The target was a tetratricopeptide repeat protein from Acinetobacter baumannii.

Target sequence: TNITKALDTFSELSKKDNRVALNFLGRMYKDGVGVKQDNNKAFNLFNRAALLGDLSAQFNLGNKYFNGEGTPLDYEKAAYWYNKAIINGKDGDAAKILAGMYYEGRGVEKNINKSIELLQIAADQGDQEAAQNIEIIKRECGC

Starting binder sequence: MSREERRERIKLMVKAALKALEEVSKEMGPEEVKKLKEVLIFYLIHATPPELREDVEEIIEELR

Co-folded model of the target and the binder:
């Protein structure tokens, strides 16, 4: 089985609003796998998949807003989609990024306690860096 | 990132993809599920950098 078969299958199922296919087709355009890299197409596909509830696409859409890839940079929208991925699927990577955003007040109002809560989600999944960051923040802030 | 941490993150990614496949399979016919599963597994293996492909293959076999 080759990458052309994957492209054809994901494309066919994406036309039927299959959220898994939409997410993976978006990843193909993001990374230029089997197609020429195209951030605009990746954004559109991730957006459609995220609205249909695909957890990975919600994280990927957050990243697109965070980095301004295929859409203007928008930290408020990035925070929104990271939060959706966390609420719906406890996405540890989204939790770490959103925790940093709350720590700095980027796109959200600064909130150290919220940052710690989010880091705990990643730490509970075995993320050692998140666990260490919780300890550091608590020591420095007296929280 | 250590090889152990990278392998664990790959395992979480693969688990999430297979869970998402299971959820959408309730809305699909068996032929479409089989087709999507085949290409999803192929994509997961071949979209991974070459140095990590053995890890992805092992994790997919572990989760079968």
């Amino acid at each position: 089985t080759n990458i052309t078969k994957a492209l054809d299958t994901f494309s066919e199922l994406s036309k039927k609003d299959n959220r898994v296919a939409l997410n993976f087709l978006g990843r193909m355009y993001k990374d230029g796998v089997g197609v020429k890299q195209d951030n605009n197409k990746a954004f559109n596909l991730f957006n459609r998949a995220a609205l249909l509830g695909d957890l990975s696409a919600q994280f990927n859409l957050g990243n697109k807003y965070f980095n301004g890839e295929g859409t203007p940079l928008d930290y408020e929208k990035a925070a929104y989609w990271y939060n959706k991925a966390i609420i719906n699927g406890k996405d540890g990577d989204a939790a770490k990024i959103l925790a940093g955003m709350y720590y700095e007040g980027r796109g959200v109002e600064k909130n150290i306690n919220k940052s710690i809560e989010l880091l705990q989600i990643a730490a509970d999944q075995g993320d050692q860096e998140a666990a260490q960051n919780i300890e550091i923040i608590k020591r420095e802030c007296g929280c | 990132m250590s090889r152990e941490e990278r392998r664990e993150r790959i395992k979480l990614m693969v688990k999430a993809a297979l869970k998402a496949l299971e959820e959408v399979s309730k809305e699909m016919g068996p032929e479409e599920v089989k087709k999507l599963k085949e290409v999803l597994i192929f994509y997961l293996i071949h979209a991974t950098p070459p140095e990590l492909r053995e890890d992805v293959e092992e994790i997919i076999e572990e989760l079968r």

Every structure and binding outcome here was predicted by computer rather than measured.

## Mutant 1

The binder received tyrosine in place of Arg9, glutamine in place of Glu23, histidine in place of Lys35 and tyrosine in place of Leu36. On the target, Arg9 had formed a salt bridge with Asp93, Glu23 had grazed Arg19, Lys35 had met Thr9 and Glu12, and Leu36 had rested against Phe10 and Leu13. Predicted affinity came out far behind the starting design. No reliable pose emerged; lost charge pairs and crowding at position 36 were both plausible causes.

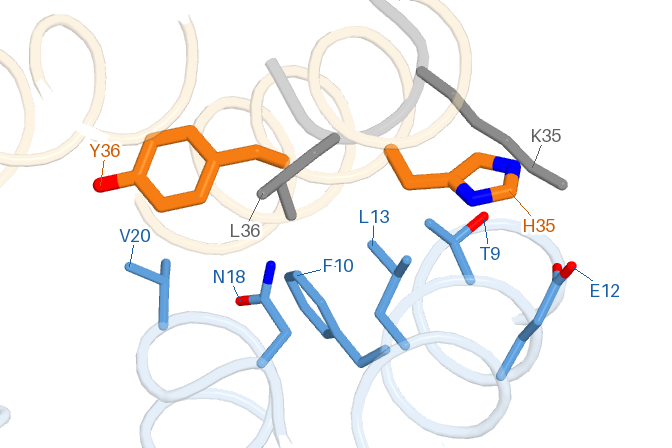
Histidine at 35 and tyrosine at 36, overlaid on the earlier pose near target Thr9, Phe10, Glu12 and Leu13, with old side chains gray, new ones orange and target residues blue. Only one of the repeated predictions is pictured each time, with dashes for its possible hydrogen bonds; the text goes by what most predictions agree on, which may be fewer bonds.

## Mutant 2

Aspartate went in place of Glu32, which paired with target Lys16, and isoleucine in place of Leu36, beside target Phe10 and Leu13. Together they were predicted to disfavor binding. The pose was uncertain, but even conservative mutations alter geometry: aspartate has less reach, and isoleucine branches nearer the backbone.

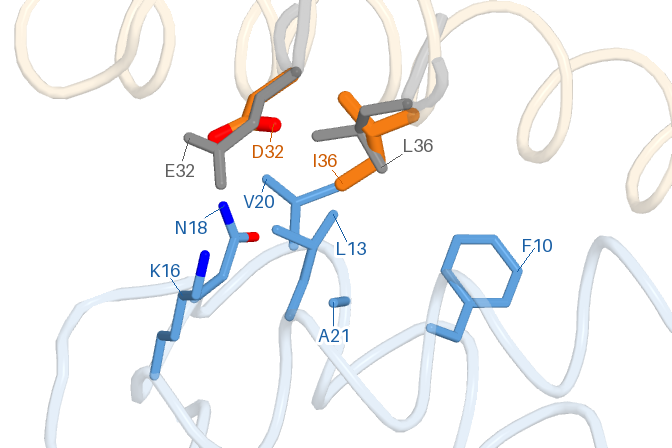
Isoleucine at 36 and aspartate at 32, with target Phe10, Leu13 and Lys16.

## Mutant 3

This mutant had glutamine in place of Glu5 and Glu27, glutamate in place of Arg9 and arginine in place of Lys35. Glu5 had brushed target Gln128, while Glu27, Arg9 and Lys35 had paired with target Arg19, Asp93 and Glu12, respectively. In summary, the prediction was a large setback. No dependable pose was found, possibly because positions 9 and 27 no longer complemented the target's charges.

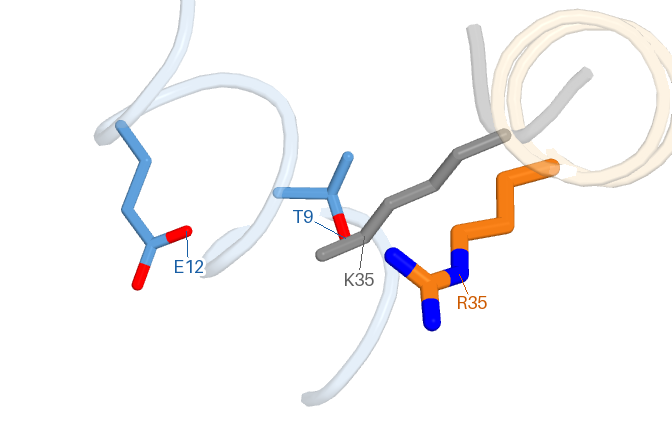
Arginine at 35, with target Thr9 and Glu12.

## Mutant 4

Asparagine went in place of Val24, which lay against target Arg19 and Val20, and serine in place of Met28, a loop residue skimming target Leu13 and Asn18. Relative to the running best, this mutant was predicted to bind far worse. Its placement was unresolved, though polar side chains would be expected to cover the target's valine and leucine poorly.

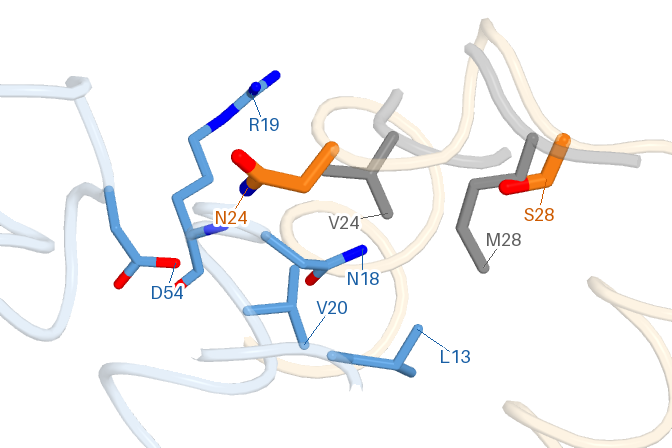
Asparagine at 24 and serine at 28, overlaid on the earlier pose near target Leu13, Asn18, Arg19 and Val20.

## Mutant 5

The sole mutation was arginine in place of Lys35, which touched target Thr9 and paired with Glu12. Predicted affinity came out far ahead, making this the running best. Arginine kept the salt bridge and hydrogen-bonded to Thr9, its broad guanidinium group apparently serving both partners. Its companions in mutant 3 had evidently masked this benefit.

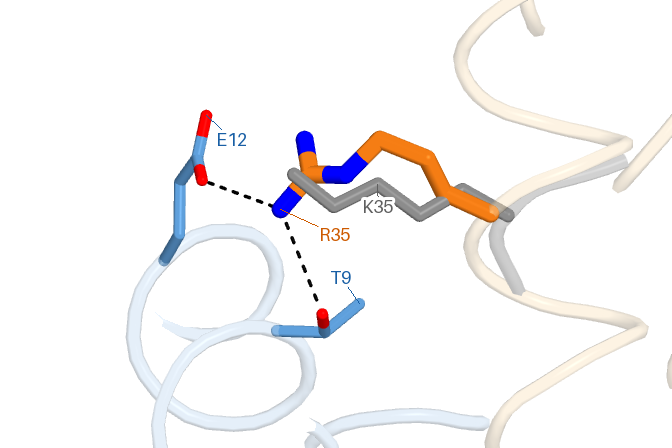
Arginine in place of Lys35, beside target Thr9 and Glu12.

## Mutant 6

Histidine went in place of Leu36, on the second helix against target Phe10 and Leu13. This mutation strongly disfavored predicted binding and left no trustworthy pose. With tyrosine and isoleucine also appearing in losing mutants, the site seemed to need leucine's shape as well as its hydrophobicity.

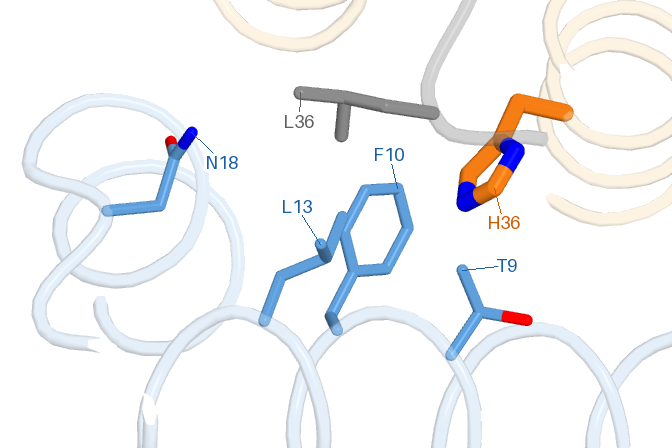
Histidine at 36, with target Thr9, Phe10 and Leu13.

## Mutant 7

Serine went in place of Ala20, which grazed target Val20 and Asp54, and arginine in place of Phe42, which covered target Asn2 and Ile3. The computed result was a large setback. Serine made only glancing contacts and arginine no stable ones. The binder also lost its salt bridges to target Asp93 and Lys16 and its hydrogen bond to Thr9, suggesting a wider shift in fit.

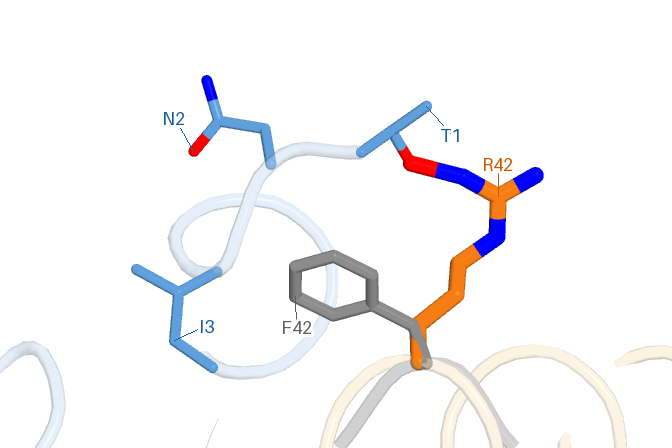
Arginine at 42, with target Thr1, Asn2 and Ile3.

## Mutant 8

This mutant had tryptophan in place of Ala20, asparagine in place of Arg35, valine in place of Leu40 and alanine in place of Tyr43. On the target, Ala20 had skimmed Val20, Arg35 had held Thr9 and Glu12, Leu40 had met Phe24, and Tyr43 had nestled among Phe10, Phe24, Arg27, Met28 and Val33. Relative to the running best, it was expected to bind far worse. No clear pose remained; emptying the ring's pocket was one likely cause among several.

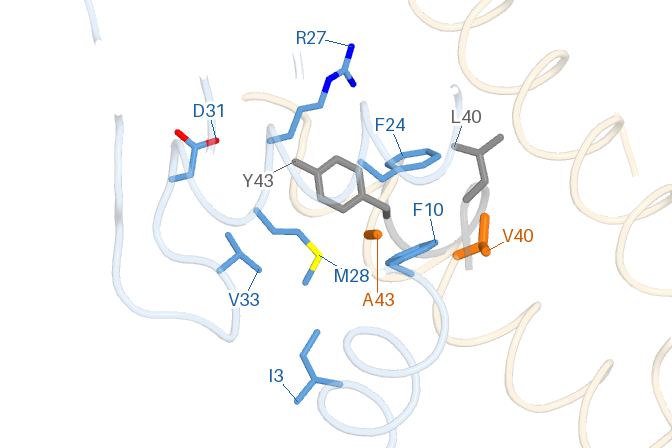
Alanine at 43 and valine at 40, with target Phe10, Phe24, Arg27, Met28 and Val33.

## Mutant 9

Leucine went in place of Ala17, which faced target Phe24, and valine in place of Glu23, which brushed target Arg19. Predicted affinity came out far behind the running best, without a reliable pose. Where alanine already reached the target's ring, a longer side chain may have had no room.

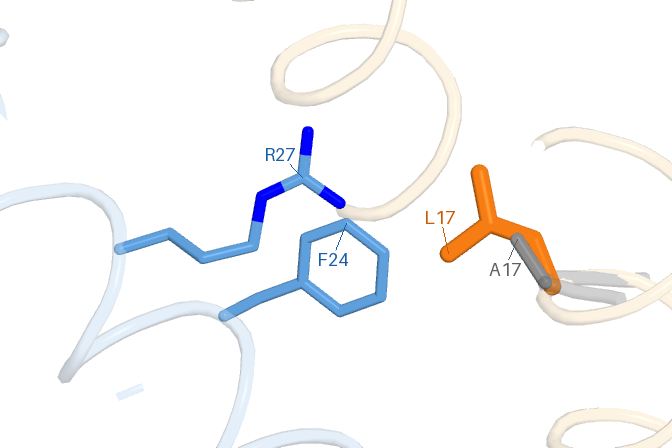
Leucine at 17, overlaid on the earlier pose near target Phe24 and Arg27.

## Mutant 10

Lysine went in place of Ala16, which had no persistent target contact, and threonine in place of Phe42, beside target Asn2 and Ile3. The pair favored predicted binding and was carried forward. The new lysine formed a salt bridge with target Asp91, while threonine kept only Asn2 and binder Leu44 lost touch with target Phe24. The added charge pair may have outweighed those losses, though neither mutation was tested alone.

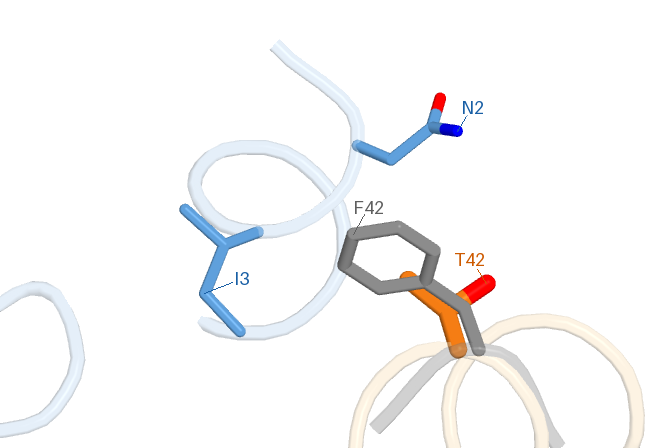
Threonine at 42, with target Asn2 and Ile3.

## Mutant 11

The binder received leucine in place of Ala17, methionine in place of Leu21, isoleucine in place of Val24 and tyrosine in place of Leu40. Ala17 and Leu40 had touched target Phe24, Leu21 had grazed target Val20, and Val24 had met target Arg19 and Val20. Overall, this was a large predicted setback. The pose was unresolved, and the added bulk may have held the helices away from the target.

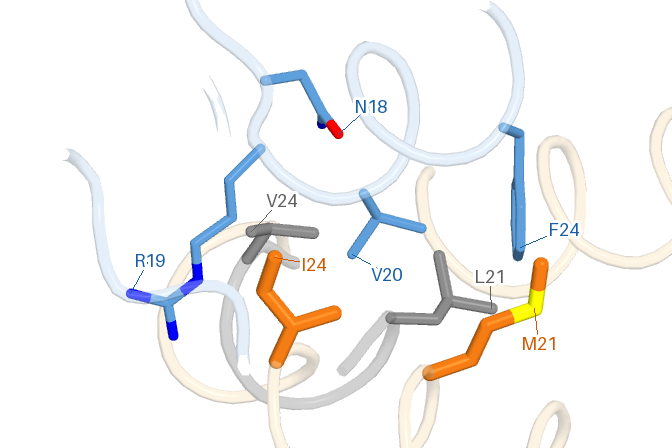
Isoleucine at 24 and methionine at 21, with target Arg19, Val20 and Phe24.

## Mutant 12

Tryptophan went in place of both Leu21, near target Val20, and Tyr43, in the pocket lined by target Phe10 and Phe24. Relative to the running best, this mutant was predicted to bind far worse. It could not be placed with confidence, perhaps because the double ring was too large for one or both sites.

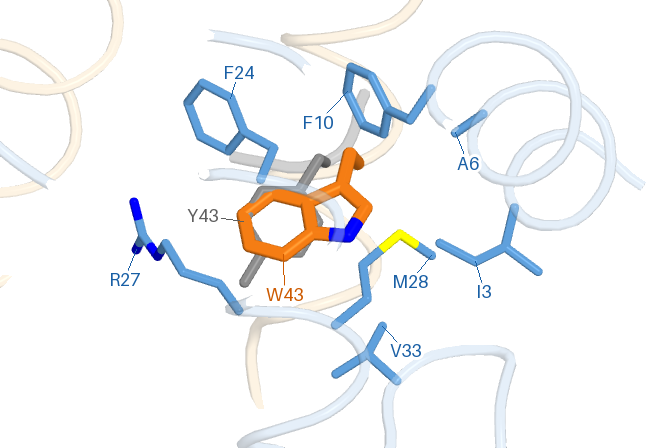
Tryptophan at 43, with target Phe10, Phe24, Arg27, Met28 and Val33.

## Mutant 13

Valine went in place of Ala17, against target Phe24, and phenylalanine in place of Leu21, which skimmed target Val20. Predicted affinity came out far behind. Valine kept its contact and phenylalanine pressed more fully on Val20, but binder Glu32 traded its salt bridge with target Lys16 for a hydrogen bond to Asn18, and binder Tyr43 lost target Phe10. Extra bulk seemed to have displaced useful contacts elsewhere.

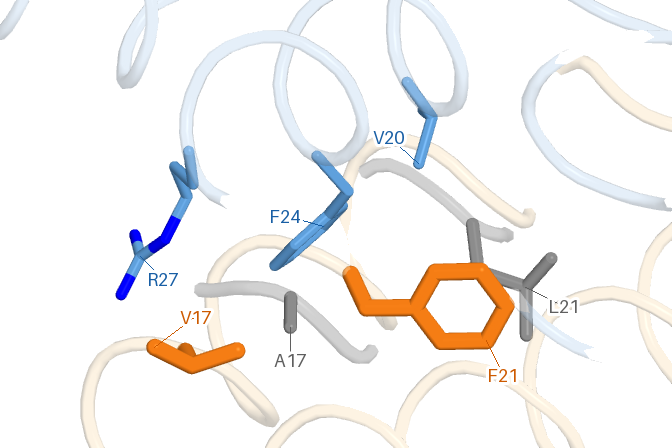
Valine at 17 and phenylalanine at 21, with target Val20, Phe24 and Arg27.

## Mutant 14

This mutant had alanine in place of Leu21, asparagine in place of Glu32 and His46, and phenylalanine in place of Tyr43. On the target, Leu21 had grazed Val20, Glu32 had paired with Lys16 despite nearby Glu12, His46 had touched Ile3, and Tyr43 had filled the Phe10 and Phe24 pocket. The combination strongly disfavored predicted binding. Positions 43 and 46 kept their partners while 21 and 32 lost theirs, making the latter two the likelier causes.

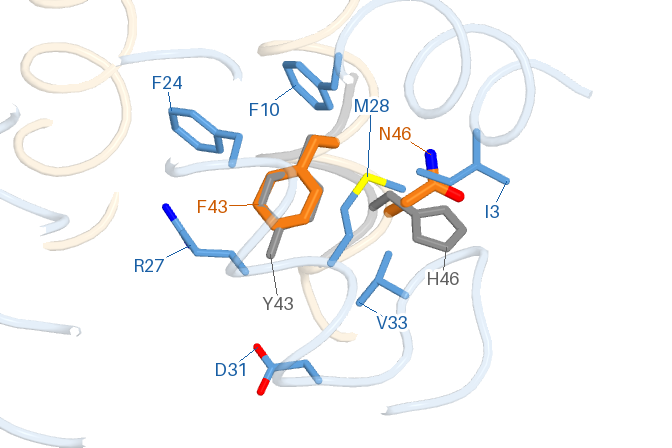
Phenylalanine at 43 and asparagine at 46, with target Ile3, Phe10, Phe24 and Val33.

## Mutant 15

Alanine went in place of Leu21, beside target Val20, and lysine in place of Arg35, which paired with target Glu12. The computed outcome was a large setback. Alanine still grazed Val20, but lysine touched target Thr9 without the salt bridge, and gains at binder Leu40 and Tyr43 did not compensate. Undoing mutant 5 probably hurt, as might disturbing Leu21, which could have supported the binder's own fold.

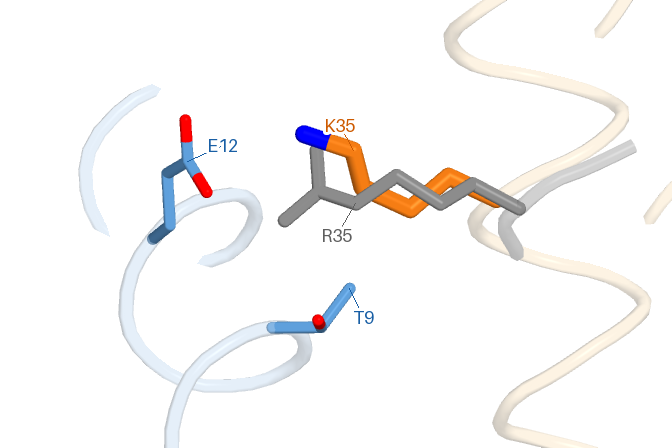
Lysine at 35, with target Thr9 and Glu12.

## Mutant 16

The only mutation was glutamate in place of Arg9, the first-helix partner of target Asp93. Relative to the running best, it was predicted to bind worse. Glutamate found no lasting contact, although binder Leu40 gained target Phe10. An acid cannot pair with aspartate, so the missing salt bridge was the likely cost.

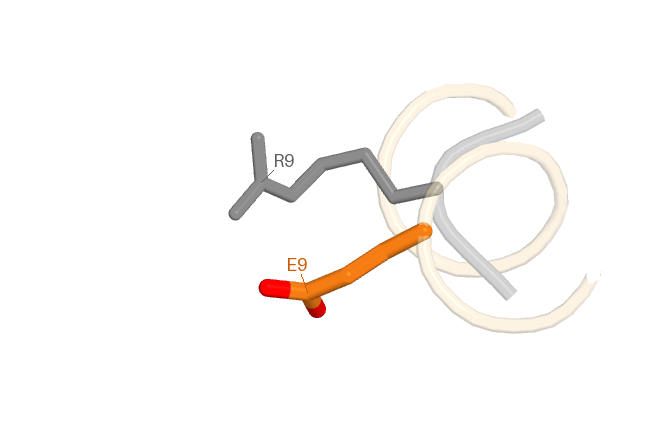
Glutamate at 9, with the old binder overlaid on the new pose and no target residue close enough to draw.

## Mutant 17

Alanine went in place of both Val39, which lay against target Lys5, Ala6, Thr9 and Phe10, and His46, which touched target Ile3. Predicted affinity came out ahead, and both mutations were kept. Ala39 gave up Lys5, and Ala46 only brushed Ile3 and Val33. However, binder Leu40 gained target Phe10 and Val20, and binder Thr42 gained Ile3, suggesting that smaller side chains let the second helix settle closer.

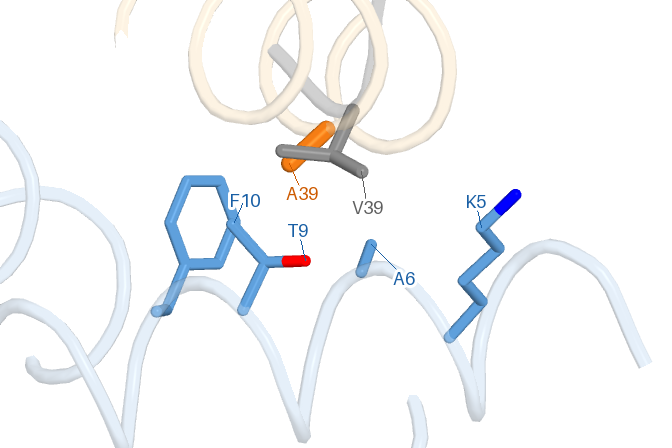
Alanine at 39, with target Lys5, Ala6, Thr9 and Phe10.

## Mutant 18

The binder received arginine in place of Lys11, glutamine in place of Met13, isoleucine in place of Leu40 and phenylalanine in place of Tyr43. Lys11 had no regular target partner, Met13 had grazed target Arg27, and Leu40 had met target Phe10, Val20 and Phe24. Tyr43 had filled its pocket and hydrogen-bonded to target Arg27. Together the mutations favored predicted binding and were kept. Arg11 and Gln13 made no stable target contacts, Ile40 lost Val20, and Phe43 retained the pocket without the hydrogen bond. These contacts did not explain the gain.

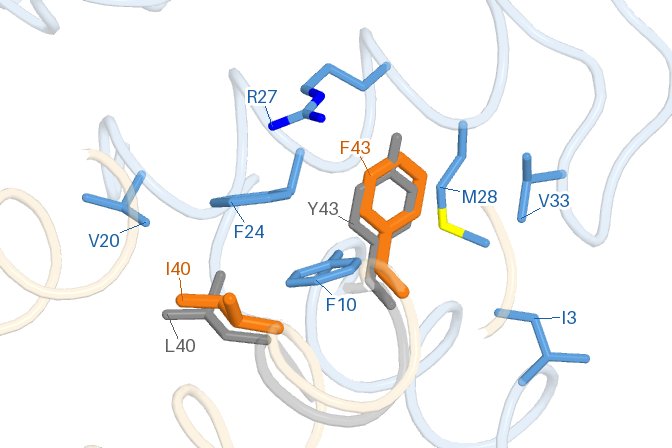
Phenylalanine at 43 and isoleucine at 40, with target Phe10, Val20, Phe24, Arg27 and Met28.

## What the predictions favored

Mutant 18 was the overall best, combining its own mutations with those of mutants 5, 10 and 17. It had a confidently modelled interface and was predicted to bind far better than the starting design.

Final binder sequence: MSREERRERIRLQVKKALKALEEVSKEMGPEEVKRLKEAIITFLIAATPPELREDVEEIIEELR

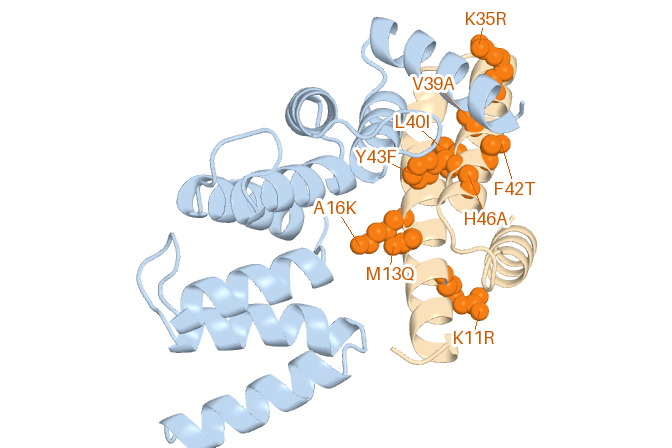
The final complex, with the target pale blue, the binder pale orange and side chains that differ from the start as orange spheres.

The predictions favored a closely fitted hydrophobic center around target Phe10 and Phe24. On the binder, this meant a single aromatic ring at 43, leucine at 36 against target Phe10, Leu13 and Val20, and leucine or isoleucine at 40. Binder Val24 and Met28 extended the nonpolar contact to target Val20 and Leu13. Small residues suited the close approaches: alanine at 17 and 39, with threonine at 42 and alanine at 46 near the target's first helix.

Around that center, they favored complementary charges: binder Arg9 with target Asp93, binder Lys16 with target Asp91, binder Glu32 with target Lys16, and binder Arg35 with target Glu12. Single mutations supported arginine over lysine at 35 and argued against glutamate at 9 and histidine at 36. More tentatively, since the evidence came from combined mutations, the predictions advised against enlarging Ala17, replacing Leu21, shortening Glu32, making positions 24 and 28 polar, or putting alanine or tryptophan at 43.